The starting design is a nanobody that lays its CDR3 loop along the strands of its target, a transport-associated OB type 1 domain-containing protein from Helicobacter, while CDR1 and CDR2 gather around a target tryptophan. All structures and outcomes described here are computed predictions, and none comes from experiment.

Target sequence: MNQLKAQIISLQESENILFIKMSAQDYCFSAVGLGGDYVLWEQVDLCFKESDVMLAHPKSAGLISARNKFLSPILHIEHNGVLARVEFDVLETKVCALITYEALRELQVEQHDKFYWFVKSSDLIVQKRA

Starting nanobody, numbered sequentially rather than by an antibody scheme: EVQLQASGGGLVQAGGSLRLSCAASGSTSGSLQSAWYRQSPGKERELVAKSSGEYTYYADSVKGRFTISNDAAKNTVDLQMNSLKPEDTAVYYCNALYEKPSYVVNLFITVWGQGTQVTVSS

Backbone model:
Amino acid sequence: MNQLKAQIISLQESENILFIKMSAQDYCFSAVGLGGDYVLWEQVDLCFKESDVMLAHPKSAGLISARNKFLSPILHIEHNGVLARVEFDVLETKVCALITYEALRELQVEQHDKFYWFVKSSDLIVQKRA
Amino acid sequence: EVQLQASGGGLVQAGGSLRLSCAASGSTSGSLQSAWYRQSPGKERELVAKSSGEYTYYADSVKGRFTISNDAAKNTVDLQMNSLKPEDTAVYYCNALYEKPSYVVNLFITVWGQGTQVTVSS
């Protein structure tokens, strides 16, 4: 599970669906949720599964529906014959992506390269801090 | 490219009022958030007030005395400062938060205006 600290910057609501924009330093994250007692400028934790993180080659990150898109250097890669975990350097912490080993090879993912990673707004979980 | 210009500072007697304005130029859309900060000599810059849509926040030291508002006719974000105290003496800075236009990465950009001096005499 990936976890980042963020602050709520914008709240938009329609028919009990909430669209939340959050800042983690200069990173702009957005999440979609159903209801909740979020307050503008509240400090929150952003949580998302490693398996929900997608990668794209630096030359092919085009127009896609995922709203949380970033370019980061790769710190470490672990793999076996089936799965690969790619660790990105993000905001003095790590964001990990769990992809298939076949995808790792097809994309030619290498340590210290910069790759796009992204996650859909519906795959983010916004946790209130105690 | 967005640029902010703060104005309206000056010298005022304690108990007086001033209105600061932060004008944006080069923007094609409004900001997500606008704020006023201040910095006194030897102190760190501190948040005074911020606004986003209909929501406002004020530092405890200025609540009830200062009001942040949008002036749609002038395309400015204003800070009305009433009941001024010598402790309010500082350089005042505005900033605004925008989404950086990008097809590939989603970042915010913070734009700062130049400071405007407010001096409140006893």

In CDR3, N106 forms backbone hydrogen bonds with target C28 and K69, and F108 with target D26. Binder Y103, V104, V105 and L107 add packing, and E99 forms a salt bridge with target K21. Binder L32 and L97 rest on target I9, while binder Q33, K50, S52, Y55 and Y57 surround target W41. Each variant is compared with its parent, the best design up to that point.

The first substitution, L to R at position 107 in CDR3, is predicted to be harmful. Like leucine, arginine lies against target D26 and Y27, and it adds a salt bridge to D26, while binder N106 gains packing on target C28 and F70. The new charge pair may not repay the cost of drawing arginine out of water.

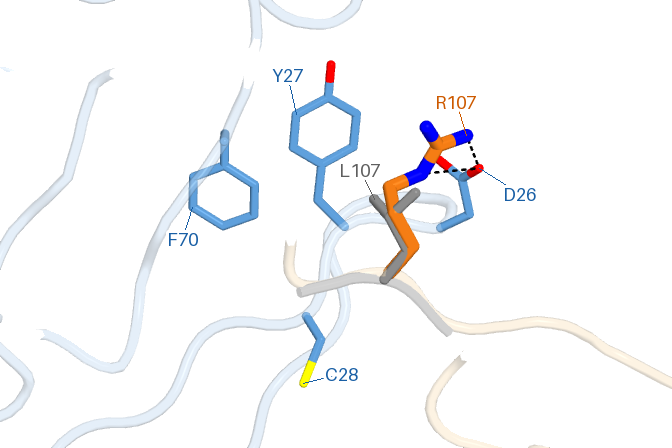
L to R at position 107, with the old side chain gray, the new one orange, and target D26, Y27, C28 and F70 blue. Only one of the repeated predictions is pictured each time, with dashes for its possible hydrogen bonds; the text counts only contacts that most of the models share.

Changing S to M at position 34 in CDR1 is predicted to be helpful. Neither residue keeps a steady contact with the target, so the contacts do not explain the gain, although methionine might support the loops by filling space within the nanobody. This variant becomes the parent.

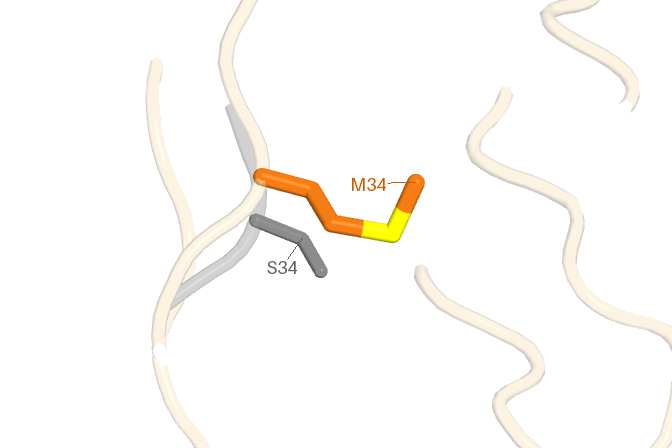
S to M at position 34, with no target residue near enough to draw.

In CDR3, F to W at position 108 is predicted to be very harmful. The parent's phenylalanine fits against target I9, M22, S23, D26, Y27 and C28, whereas the variant cannot be placed on the target with confidence. The larger indole ring may not fit where the backbone must also reach target D26.

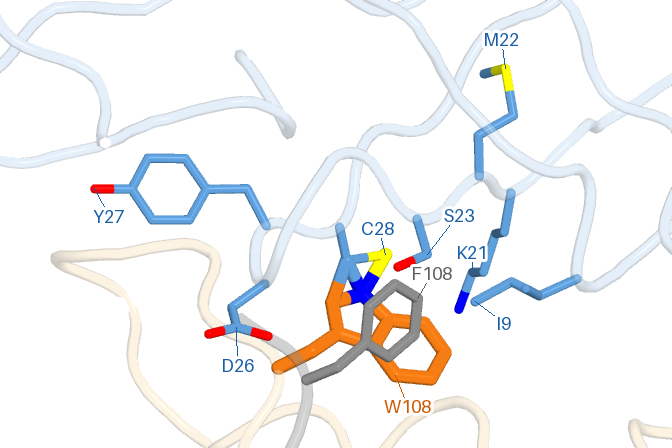
F to W at position 108, with target I9, K21, M22, S23, D26, Y27 and C28.

A harmful effect is predicted for P to W at position 101 in CDR3. Neither side chain engages the target consistently, but binder N106 loses a hydrogen bond to the backbone of target K69. Proline restricts the backbone and may help to shape the loop for its neighbors.

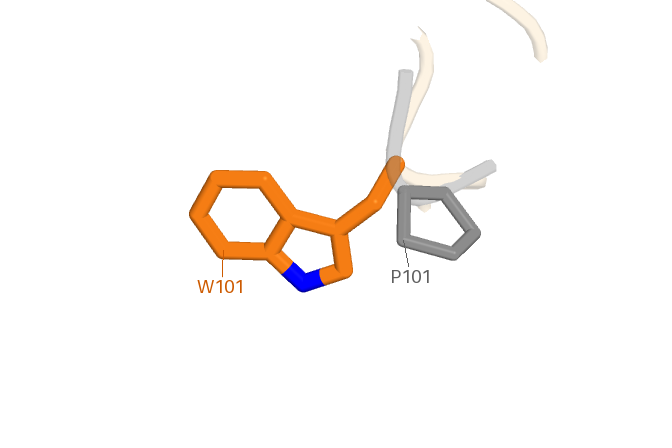
P to W at position 101, with no target residue within drawing range.

The variant with Y to E at position 103 carries a CDR3 change predicted to be harmful. Tyrosine leans on target L63 and makes a backbone hydrogen bond to target K69, whereas glutamate only grazes K69. A charged side chain is probably a poor replacement for a ring against leucine, even with a lysine nearby.

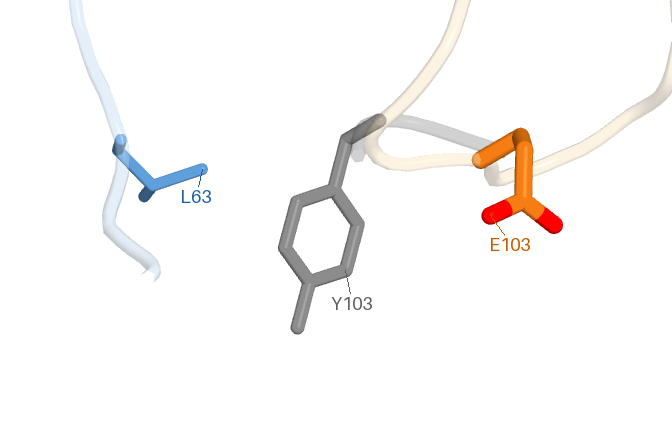
Y to E at position 103, with target L63.

Substituting L to E at position 107 is predicted to be strongly harmful. In this parent, leucine covers target D26, Y27 and F70. Glutamate hardly reaches target D26 and C28, although binder N106 gains packing on C28. Lost nonpolar contact and repulsion from the target aspartate could both contribute.

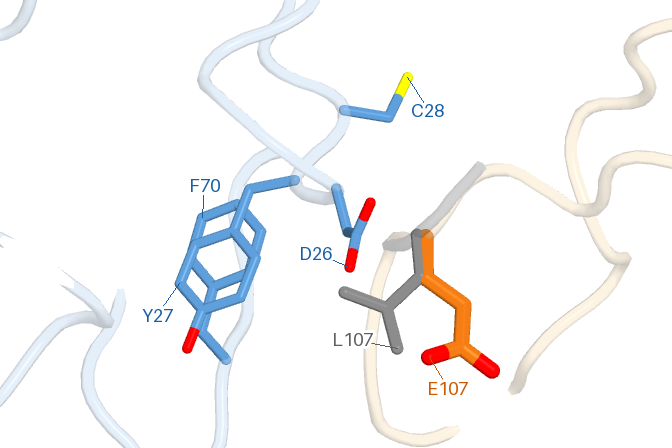
L to E at position 107, with target D26, Y27, C28 and F70.

In CDR2, K to A at position 50 is predicted to be harmful. Lysine lies against target W41, while alanine just brushes target L40. The surroundings rearrange: binder S52 leaves target W41, binder Y55 leaves target L40, and binder L32 meets target K21. Binder Q33 trades its hydrogen bond with target W41 for packing and bonds to the backbone of target I9. The long lysine side chain appears to help seat this face of the nanobody.

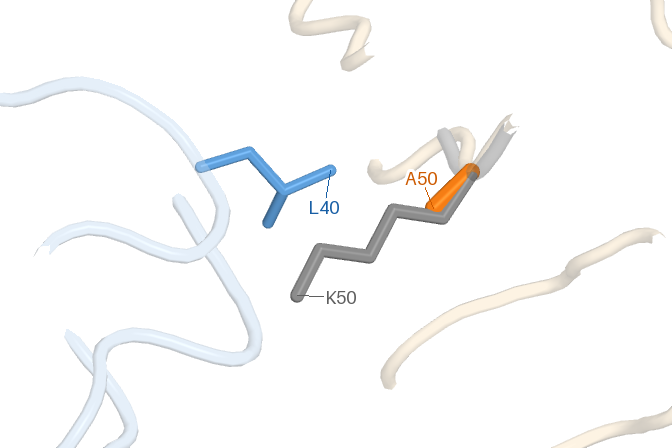
K to A at position 50, with the old binder laid onto the new pose and target L40 shown.

The prediction for F to S at position 108 is that it is severely harmful. The ring's broad contact with target I9 and the region around Y27 gives way to a complex with no reliable arrangement. Serine can in principle make the same backbone hydrogen bond, which suggests that nonpolar bulk is also needed here.

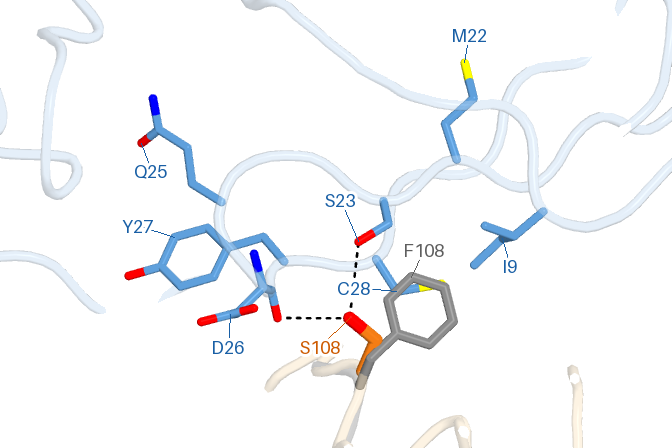
F to S at position 108, with target I9, M22, S23, Q25, D26, Y27 and C28.

Exchanging T to F at position 56 in CDR2 is predicted to be harmless, with no clear gain. Both residues only skim target W41, so the added ring seems to find little to pack against. The parent keeps threonine.

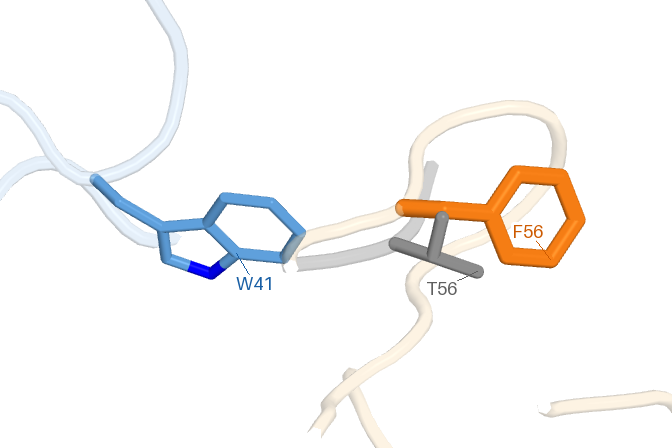
T to F at position 56, with target W41.

For K to M at position 50, the predicted effect is very harmful. The parent sets lysine against target W41, but the variant has no dependable placement. Methionine is similar in length, so reach alone seems insufficient. Lysine's charge may favor the indole ring, which would fit the alanine result too, although the contacts do not show why methionine fares worse.

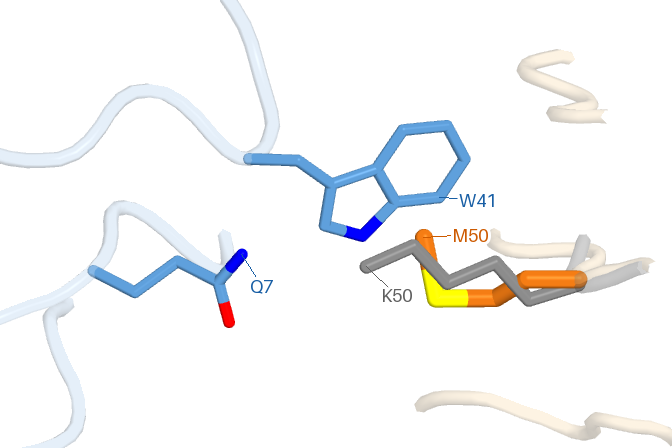
K to M at position 50, with the variant laid onto the earlier design's pose and target Q7 and W41 shown.

Changing L to Y at position 107 is predicted to be harmful. Tyrosine meets target D26, Y27 and F70 just as leucine does, so the contacts leave the loss unexplained. Together with arginine and glutamate, it suggests a preference for a compact, nonpolar side chain.

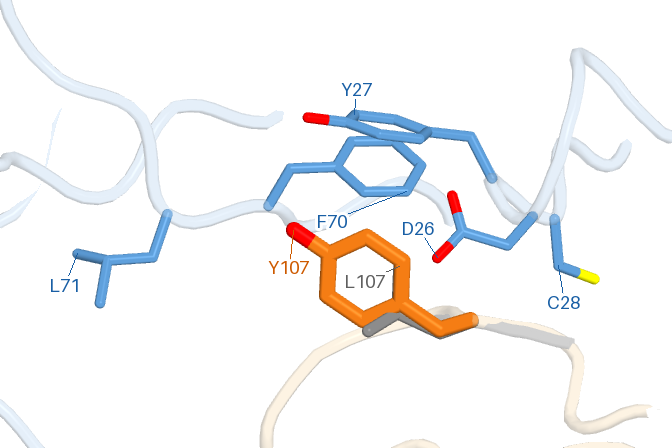
L to Y at position 107, with target D26, Y27, C28, F70 and L71.

A strongly harmful outcome is predicted for E to W at position 99 in CDR3. Glutamate sits against target K21 and C28 and pairs with the lysine's charge, whereas with tryptophan the nanobody's position becomes uncertain. The substitution removes a charge and adds bulk, and either could be responsible.

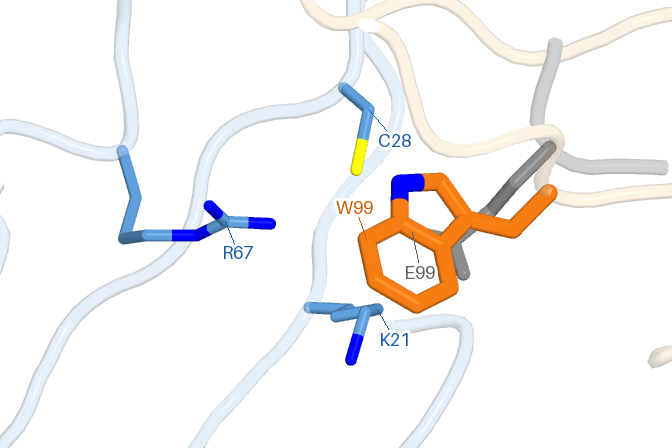
E to W at position 99, with target K21, C28 and R67.

The substitution F to L at position 108 is predicted to be helpful. Leucine retains the packing on target I9, S23, D26, Y27 and C28 and the backbone hydrogen bond to D26. It no longer reaches target M22, and binder Y103 loses its backbone hydrogen bond to target K69, so added contacts do not explain the gain. Leucine may simply fit more easily, supplying the nonpolar surface that serine lacks without the bulk of a ring. This variant, with M34 and L108, becomes the parent.

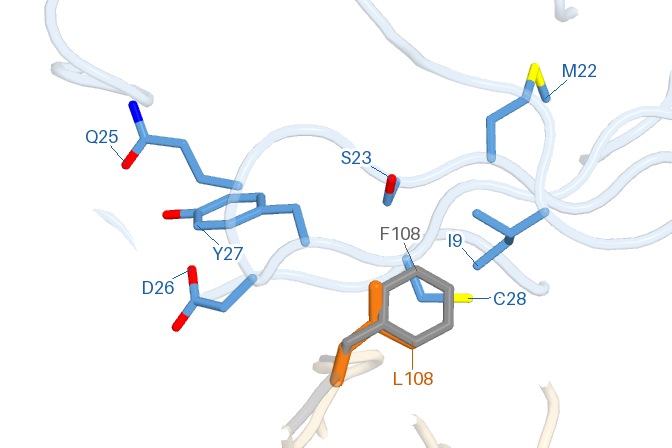
F to L at position 108, with target I9, M22, S23, Q25, D26, Y27 and C28.

Repeated on the new parent, P to W at position 101 is again predicted to be harmful. The position still makes no lasting target contact. Binder Y103 regains its hydrogen bond to target K69, but binder L107 loses its packing on target F70, consistent with an indirect effect on loop shape.

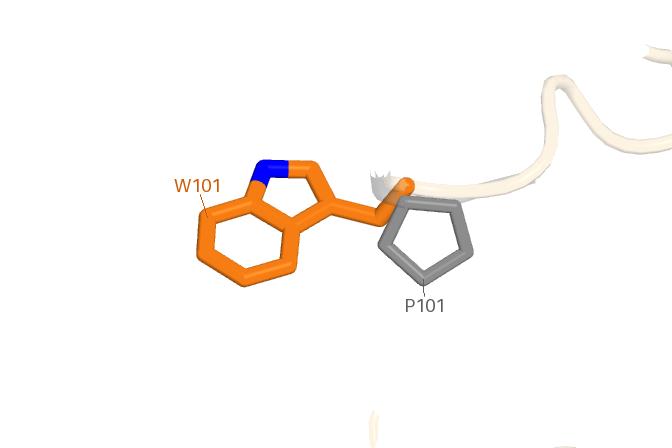
P to W at position 101, with no target residue close enough to appear.

In CDR2, Y to K at position 57 is predicted to be harmless, leaving the design about level with its parent. Both residues rest against target W41, and lysine's long chain may stand in for the ring. The substitution is not carried forward.

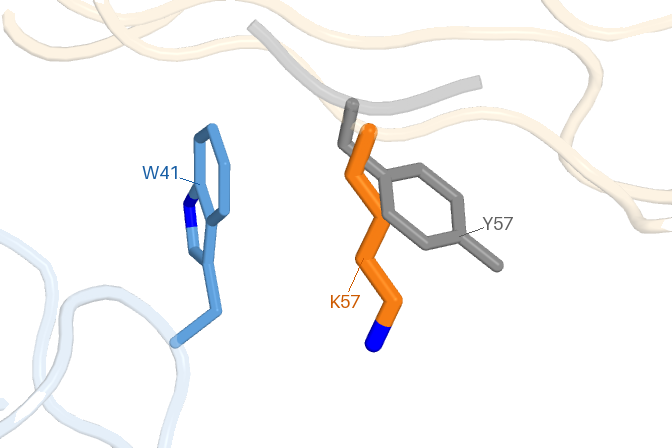
Y to K at position 57, with target W41.

The best design overall combines S to M at position 34 with F to L at position 108. It is predicted to be far better than the start, although its modelled interface is only moderately confident.

Final sequence: EVQLQASGGGLVQAGGSLRLSCAASGSTSGSLQMAWYRQSPGKERELVAKSSGEYTYYADSVKGRFTISNDAAKNTVDLQMNSLKPEDTAVYYCNALYEKPSYVVNLLITVWGQGTQVTVSS

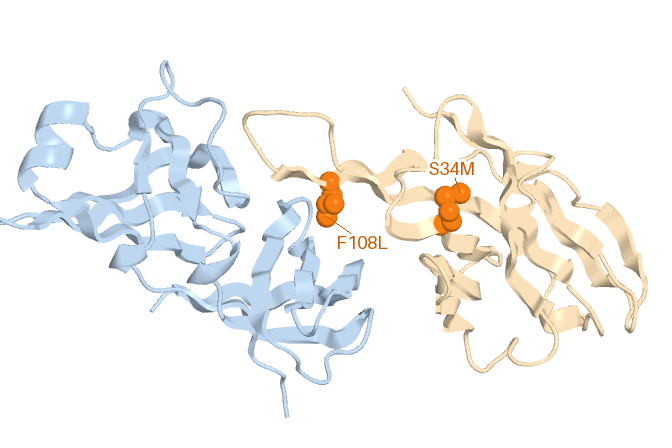
The whole final complex, with the target pale blue, the binder pale orange, and the side chains that differ from the start as orange spheres.

For this target, the predictions favor a binder whose CDR3 backbone pairs with target D26, C28 and K69 through positions 106 and 108, while CDR1 and CDR2 enclose target W41. Among the side chains tried, leucine is preferred at both 107 and 108, against the target surface around Y27. The predictions also favor glutamate at binder position 99 opposite target K21, tyrosine at 103 against target L63, and lysine at 50 against target W41. Methionine at 34 and proline at 101 seem to contribute indirectly, while position 56 tolerates phenylalanine and 57 tolerates lysine. The changes the predictions weigh against are tryptophan at 99, 101 or 108, serine at 108, glutamate at 103, a charged residue or tyrosine at 107, and alanine or methionine in place of the lysine at 50.